Side-chain swaps in a minibinder against a phytoplasma protein

The target is Phage-Associated Protein from Strawberry lethal yellows phytoplasma.

Target sequence: MQPNKIDILDVATYLVKHQNKDDFTRMKIQKLVFLTYCKYLLKYNIPMFENDFEAWEEGPISLPLNLEQIKYPTKFDKTITFSQKYDENKFTKEHIQIMNSILKKHGSKPLRQLYDFIHKENGPYQISYKKKDVSQNSILDSIIKQCYLSKKHLI

Starting binder sequence: MSEEEEERKERYRELIIKYMFGEPYEVIGPDNPSVVEIDEALKKHSAEELEEVARYYKQEYELYRARR

The predicted pose of the binder on its target:
Amino acid sequence: MQPNKIDILDVATYLVKHQNKDDFTRMKIQKLVFLTYCKYLLKYNIPMFENDFEAWEEGPISLPLNLEQIKYPTKFDKTITFSQKYDENKFTKEHIQIMNSILKKHGSKPLRQLYDFIHKENGPYQISYKKKDVSQNSILDSIIKQCYLSKKHLI
Amino acid sequence: MSEEEEERKERYRELIIKYMFGEPYEVIGPDNPSVVEIDEALKKHSAEELEEVARYYKQEYELYRARR
Repeated sequence: MQPNKIDILDVATYLVKHQNKDDFTRMKIQKLVFLTYCKYLLKYNIPMFENDFEAWEEGPISLPLNLEQIKYPTKFDKTITFSQKYDENKFTKEHIQIMNSILKKHGSKPLRQLYDFIHKENGPYQISYKKKDVSQNSILDSIIKQCYLSKKHLI
Repeated sequence: MSEEEEERKERYRELIIKYMFGEPYEVIGPDNPSVVEIDEALKKHSAEELEEVARYYKQEYELYRARR
């Protein structure tokens, strides 16, 4: 494992631990981790973590995040479980700056506002969803950049 | 495990998948790789655990649509 390598579970856990309204449900956290990934990618032009987001009708979905959540079903309504080791020292300063920026800008927004932003026509989710077939519904880094680069201030 | 319990578990797994992806189970296909992996992970839980998950996902999904 490389130093400072993080995954989506590390990011999701950080966001949940720093929520201010106790409203980071499954659907909200999926959208916030997607926006976090997008913002980091747009600012640093490298992936924050491995991109496995897929475009489904609910929105952008990370299979690893969903798999972790269903591993511990008695905790579905709250947060990513702490049965795996969580360590904030894994994060770089750049990781923390991006996650805190997302929390500040989007963390208090109701789910409907996050949904409307992500599901906008010509956004990376919507383009990926319209192109969907069984094996090709990934929300690629190139499509995120194509759609969001001129809109970085909104993420 | 009774036949009734297996049918309950299957029904709940299908509901969870439906609400997780936002698409009918028959539309996304049981052979989709992401669906297969989720379904296999769900099979490891009791009917009671699956019922709790299904209830939570249904409630969240319905509230989510009400907020549109």

Every structure and every change in binding described here comes from computation, not from measurement.

1. What happens when the binder takes p.Glu23Asp and p.Glu60His together? Glu23 contacts the target's Trp56, Glu57, Tyr129 and Lys132, while Glu60 forms a salt bridge with target Arg26 and also meets Thr25 and Met27. The pair comes out far behind the start in the prediction. The variant has no reliable placement on the target. Shortening one acid and removing the other may disrupt their charge pairing, but this step cannot separate the two effects.

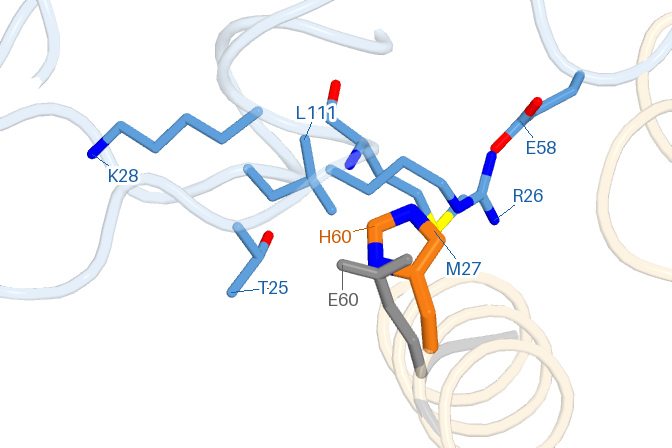
The p.Glu60His swap overlaid on the earlier pose, with the old side chain gray, the new one orange, and target residues including Thr25, Arg26 and Met27 blue. Here and below, any dashes link polar atoms that lie close in one sampled model; the description keeps to bonds found in a majority of the models.

2. How does p.Ser34Lys fare in the binder's second helix? Ser34 hydrogen-bonds to target Glu54 and rests against Leu63. The swap is predicted to weaken binding, so the start remains the running best. Lysine could in principle pair with that glutamate, but the modelled complex is too uncertain for its contacts to explain the result.

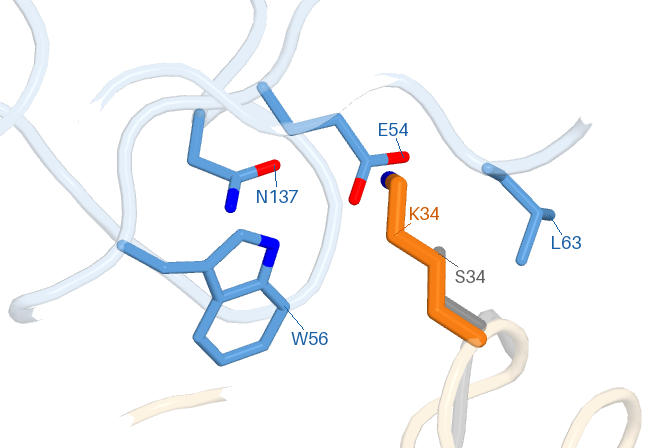
The p.Ser34Lys swap on the earlier pose, near target Glu54, Trp56 and Leu63.

3. What does p.Phe21Ile do in the first helix? The binder's Phe21 lies against target Trp56, and its backbone hydrogen-bonds to the backbone of target Glu57 and Glu58. By the model, the variant is less likely to bind. No dependable pose emerges, though a plausible reason is that branched isoleucine covers a tryptophan less well than a flat aromatic ring does.

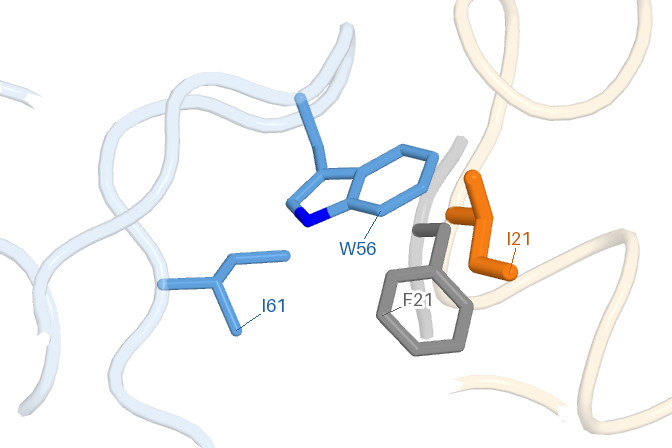
The p.Phe21Ile swap on the earlier pose, beside target Trp56 and Ile61.

4. What comes of adding a small side chain with p.Gly22Ser? Gly22 sits in a binder loop and only grazes the target's Glu57 and Glu58. This swap is predicted to weaken binding greatly, and the binder can no longer be placed with confidence. Glycine allows backbone angles that other residues find costly, so the loop may need it to turn properly.

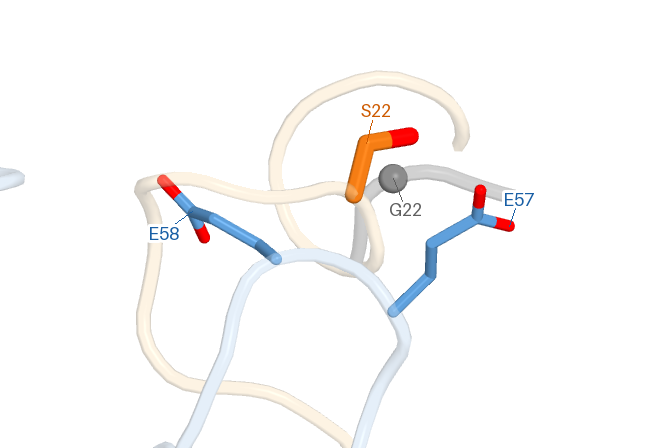
The p.Gly22Ser swap on the earlier pose, with target Glu57 and Glu58.

5. How does the first helix respond to p.Tyr19Gln? The binder's Tyr19 makes only glancing contact with target Arg26 and Glu58. The variant comes out far behind in the prediction, without a trustworthy pose. Such faint contacts do not explain so large an effect; the ring may instead support the binder's own fold.

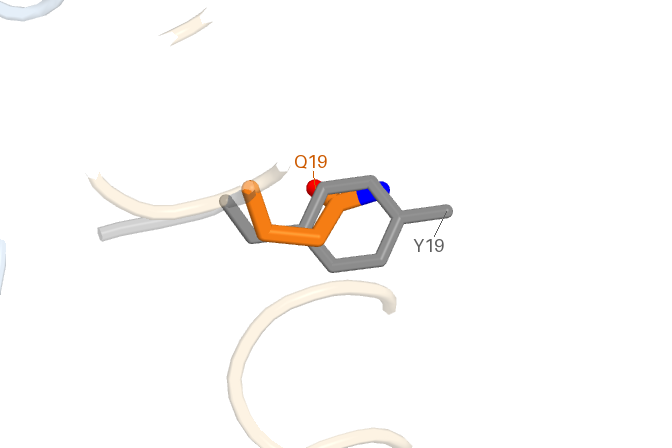
The p.Tyr19Gln swap on the earlier pose, with no target residue close enough to draw.

6. What follows from combining p.His45Phe with p.Tyr56Asn? His45, in a binder loop, hydrogen-bonds to the backbone of target Ile70 and touches Lys71 and Pro73. Tyr56, in the third helix, leans on target Phe76 and Asp77. The model finds this variant much less likely to bind and leaves its position uncertain. Phenylalanine cannot make histidine's hydrogen bond, and asparagine offers much less surface than tyrosine, so either swap could be responsible.

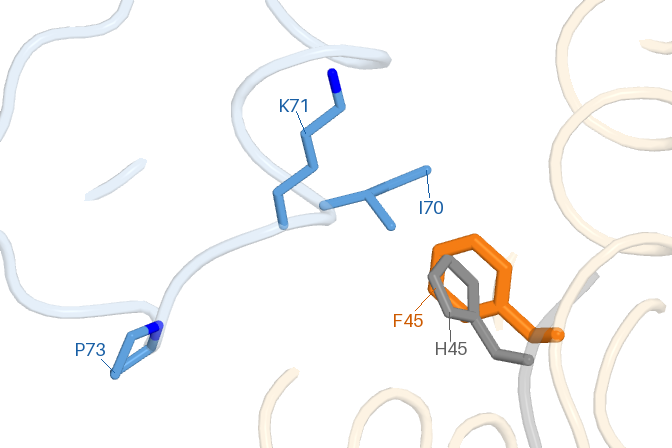
The p.His45Phe swap with target Ile70, Lys71 and Pro73.

7. What is the effect of p.Arg67Phe, at the end of the third helix? The binder's Arg67 lies against target Arg112. The swap is predicted to strengthen binding, and this variant becomes the running best. Phe67 packs against target Leu111, Arg112 and Tyr115 and makes a backbone hydrogen bond to Arg112. The ring probably suits this partly hydrophobic patch better than a second positive charge does. Elsewhere, binder Arg68 gains a salt bridge to target Glu57, while binder Glu60 loses its hydrogen bonds to target Thr25 and Arg26.

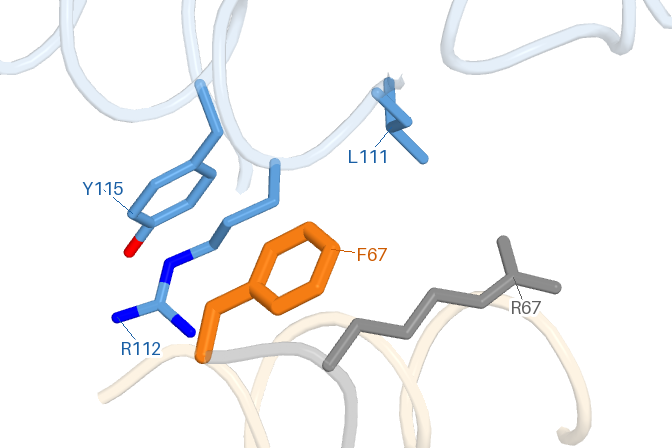
The p.Arg67Phe swap, with the old binder laid onto the new pose beside target Leu111, Arg112 and Tyr115.

8. With Phe67 in place, how do p.Met20Tyr and p.Glu49Leu perform? The binder's Met20 touches target Asn66 from the first helix, and Glu49 touches target Pro73 from the third. Together the swaps come out far behind in the prediction, and no convincing complex forms. A rigid tyrosine may not fit where flexible methionine does, although the leucine could also contribute.

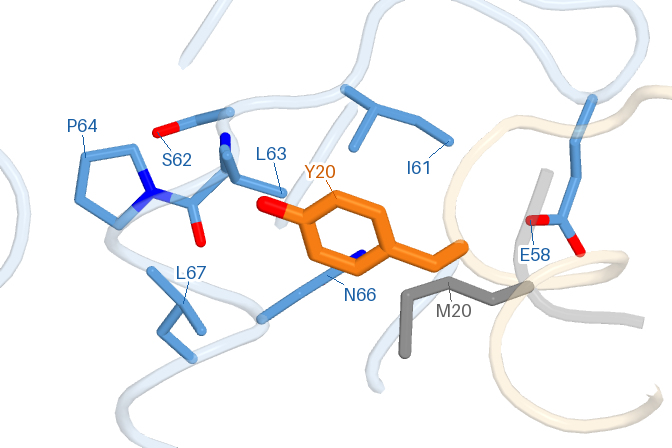
The p.Met20Tyr swap on the earlier pose, among target residues including Leu63, Asn66 and Leu67.

9. How does p.Ser34Lys behave in the Phe67 background? Binder Ser34 still hydrogen-bonds to target Glu54 and touches Leu63. The variant is less likely to bind than the running best, by the model. This time there is a pose to inspect: Lys34 forms a salt bridge with target Glu54 and hydrogen-bonds to the backbone of Ser135. However, binder Phe21 loses its backbone bonds to target Glu57 and Glu58, so the new charge pair may not repay the disturbance elsewhere.

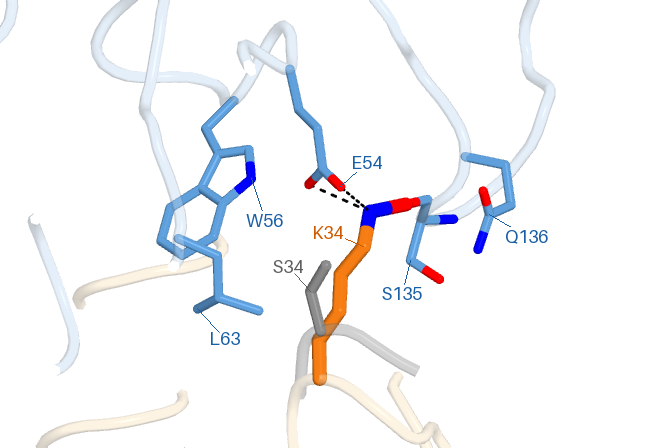
The p.Ser34Lys swap with target Glu54, Leu63 and Ser135.

10. What if p.Ser34Lys comes with p.Val53Met? Ser34 meets target Glu54 and Leu63 as before, and Val53, in the binder's third helix, sits against target Pro73 and Phe76. This pair comes out ahead in the prediction, and both swaps are carried forward. Lys34 again pairs with target Glu54, and binder Phe21 again loses its backbone bonds, but Met53 now spans target Ile70 and Pro73. Only the methionine separates this variant from step 9, which suggests that its longer hydrophobic reach makes the difference, at least alongside Lys34.

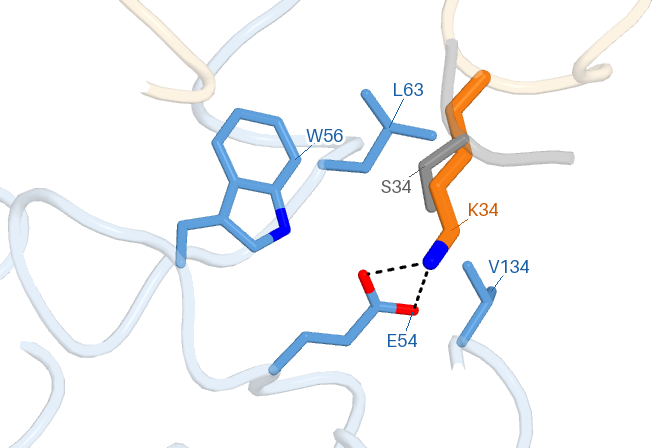
The p.Ser34Lys swap with target Glu54, Leu63 and Val134.

11. Where do p.Phe21Asn and p.Glu23Gln leave the design? In the running best, Phe21 still rests on target Trp56, while Glu23 has no consistent partner. The pair is predicted to weaken binding. Asn21 merely brushes target Trp56, Glu57 and Glu58, and Gln23 skims Glu57, Tyr129 and Lys131. Loss of the aromatic ring would agree with step 3, though the two swaps are not separated here.

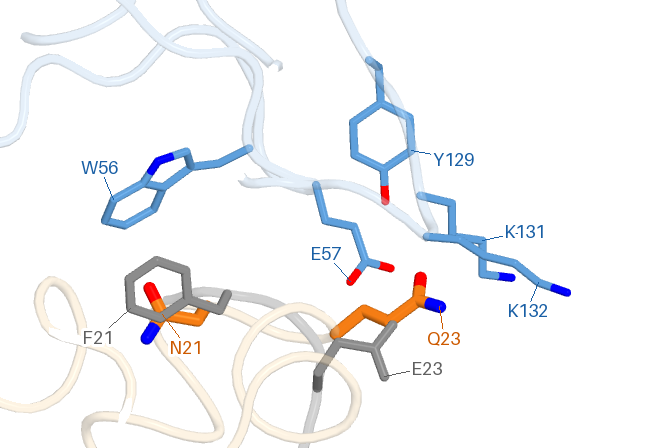
The p.Phe21Asn and p.Glu23Gln swaps near target Trp56, Glu57, Tyr129 and Lys131.

12. What do p.Leu42Ile and p.Met53Ser do together? Leu42, in the binder's second helix, presses on target Ile70, and Met53 covers both Ile70 and Pro73. By the model, the variant is far less likely to bind. Both new side chains make only faint contact with those partners. Serine is short and polar, and isoleucine branches closer to the backbone than leucine, so the pair probably loosens the hydrophobic packing around target Ile70.

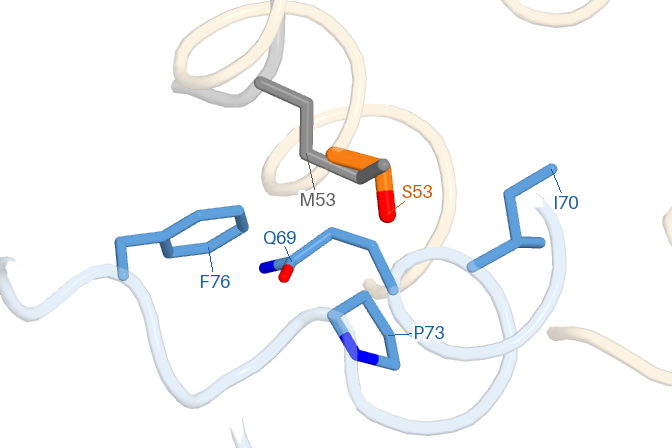
The p.Met53Ser swap with target Ile70, Pro73 and Phe76.

13. How does a larger side chain, p.Met53Trp, compare? The binder's Met53 bridges target Ile70 and Pro73. Tryptophan comes out behind in the prediction. It touches target Ile70 and Lys71 but leaves Pro73. Binder His45 also loses its packing against target Lys71 and Pro73, and binder Glu49 parts from that proline. The bulky ring seems to displace its neighbours from the surface.

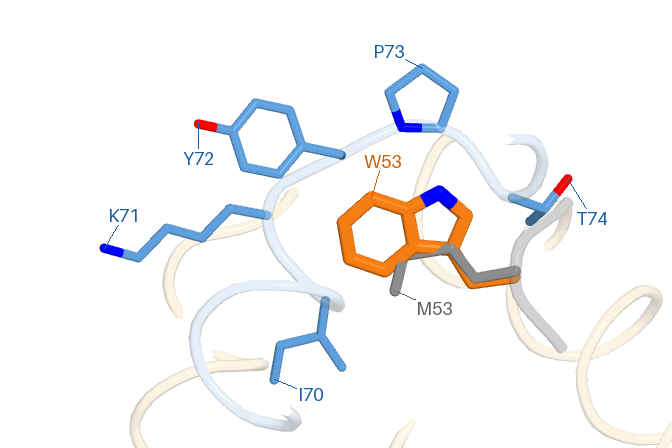
The p.Met53Trp swap with target Ile70, Lys71 and Pro73.

14. What changes with p.Met20Leu, one hydrophobic residue for another? In the running best, Met20 lies against target Ile70. The swap is predicted to weaken binding. Leu20 contacts target Arg26 instead, while binder Ile38 comes away from target Ile70 and binder His45 from target Pro73. Methionine's unbranched, flexible chain may be what lets it join the cluster around Ile70.

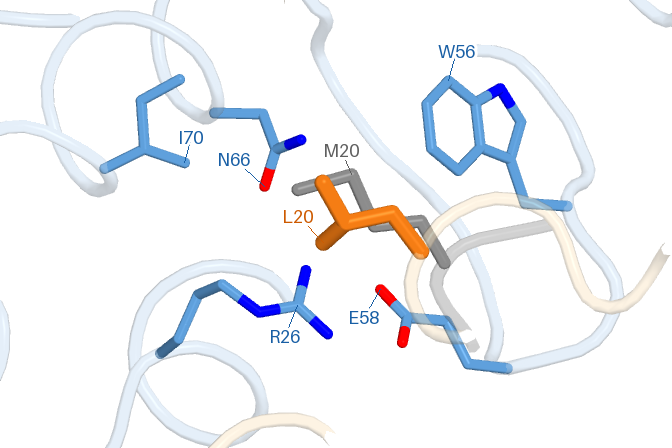
The p.Met20Leu swap with target Arg26, Asn66 and Ile70.

15. How does the third helix take p.Tyr64Met? The binder's Tyr64 contacts target Met27, Glu57, Glu58 and Tyr115. The variant comes out about level in the prediction, and the running best keeps its tyrosine. Met64 settles against target Leu111 and Tyr115, apparently trading one set of contacts for another of similar worth.

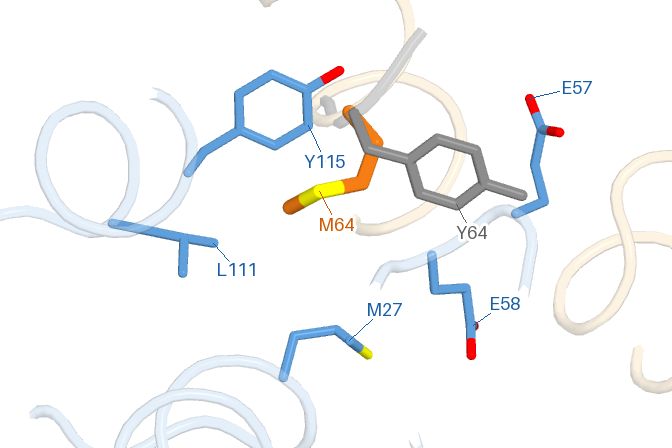
The p.Tyr64Met swap with target Met27, Glu57, Leu111 and Tyr115.

16. What does reversing a charge with p.Arg55Glu do? Arg55, in the binder's third helix, has no lasting contact with the target. The variant is more likely to bind, by the model, and becomes the running best. Glu55 has no steady target partner either, so contacts do not explain the gain. Longer-range electrostatics or an effect on the binder's own helix are possibilities.

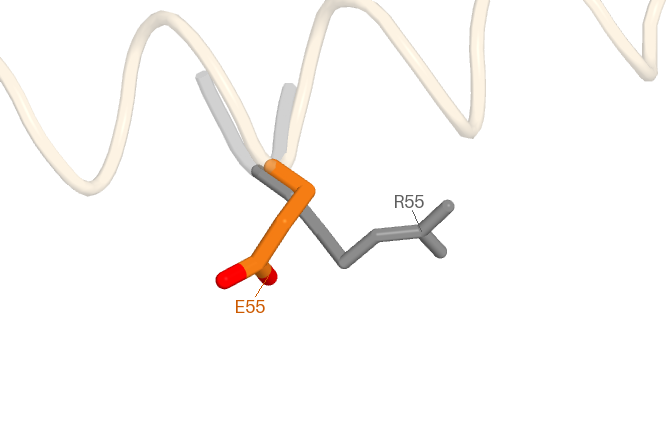
The p.Arg55Glu swap, with no target residue near enough to draw.

17. How do two aromatic swaps, p.Leu42Trp and p.Met53Phe, play out? The binder's Leu42 and Met53 both touch target Ile70, and Met53 also reaches Pro73. The pair is predicted to weaken binding sharply. Trp42 keeps hold of target Ile70, but Phe53 meets only Pro73, and binder Met20, Ile38 and Ala41 all lose their packing against that isoleucine. The rings probably crowd a site that slimmer side chains can share.

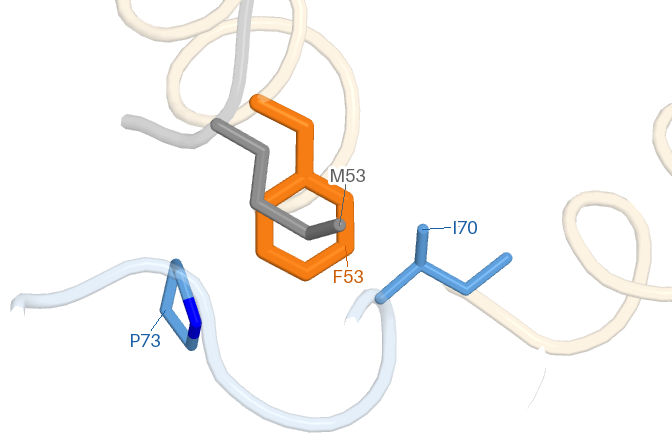
The p.Met53Phe swap with target Ile70 and Pro73.

18. What results from p.Leu42Val with p.Glu60Arg? Binder Leu42 rests on target Ile70, while binder Glu60 forms a salt bridge with target Arg26 and hydrogen-bonds to the backbone of Arg26 and Met27. The variant comes out far behind in the prediction, with no pose that can be trusted. Arginine would put a positive charge beside target Arg26, and valine may fall short of Ile70; either or both could account for the loss.

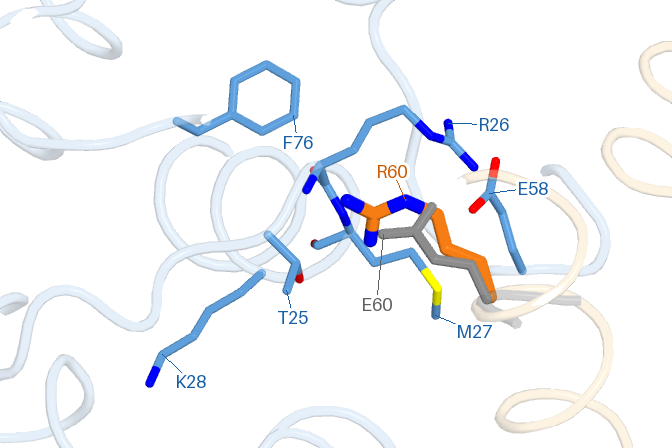
The p.Glu60Arg swap on the earlier pose, near target Thr25, Arg26 and Met27.

The best design overall is the one from step 16, carrying p.Ser34Lys, p.Val53Met, p.Arg55Glu and p.Arg67Phe. It comes out far ahead of the start in the prediction, and its interface is modelled with confidence.

Final binder sequence: MSEEEEERKERYRELIIKYMFGEPYEVIGPDNPKVVEIDEALKKHSAEELEEMAEYYKQEYELYRAFR

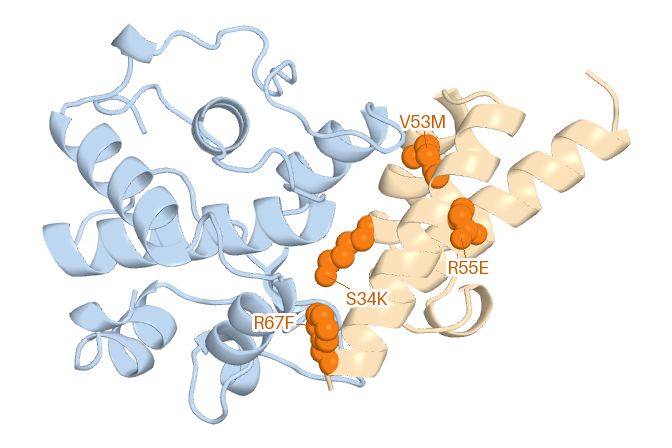
The whole final complex, with the target pale blue, the binder pale orange, and the side chains that differ from the start shown as orange spheres.

The predictions favor a binder that surrounds target Ile70 with closely fitted, mostly aliphatic side chains: Met20, Ile38, Ala41, Leu42 and Met53, with His45 hydrogen-bonding to the target backbone. Methionine is the preferred residue among those tried at binder positions 20 and 53. Aromatic rings are favored at two other sites, with binder Phe21 on target Trp56 and binder Phe67 on target Leu111, Arg112 and Tyr115. Binder position 64 accepts either tyrosine or methionine.

Around target Arg26, the favored design keeps binder Glu60 for its salt bridge and backbone hydrogen bonds, with Tyr56 alongside, although neither is swapped alone. Binder Lys34 pairs with target Glu54 but comes out ahead only in company with Met53. The predictions also favor binder Tyr19, Gly22 and Glu55, despite their having little or no target contact. They argue against removing the ring at position 21, replacing the acid at position 60, and either shrinking or overfilling the cluster around the target's Ile70 and Pro73.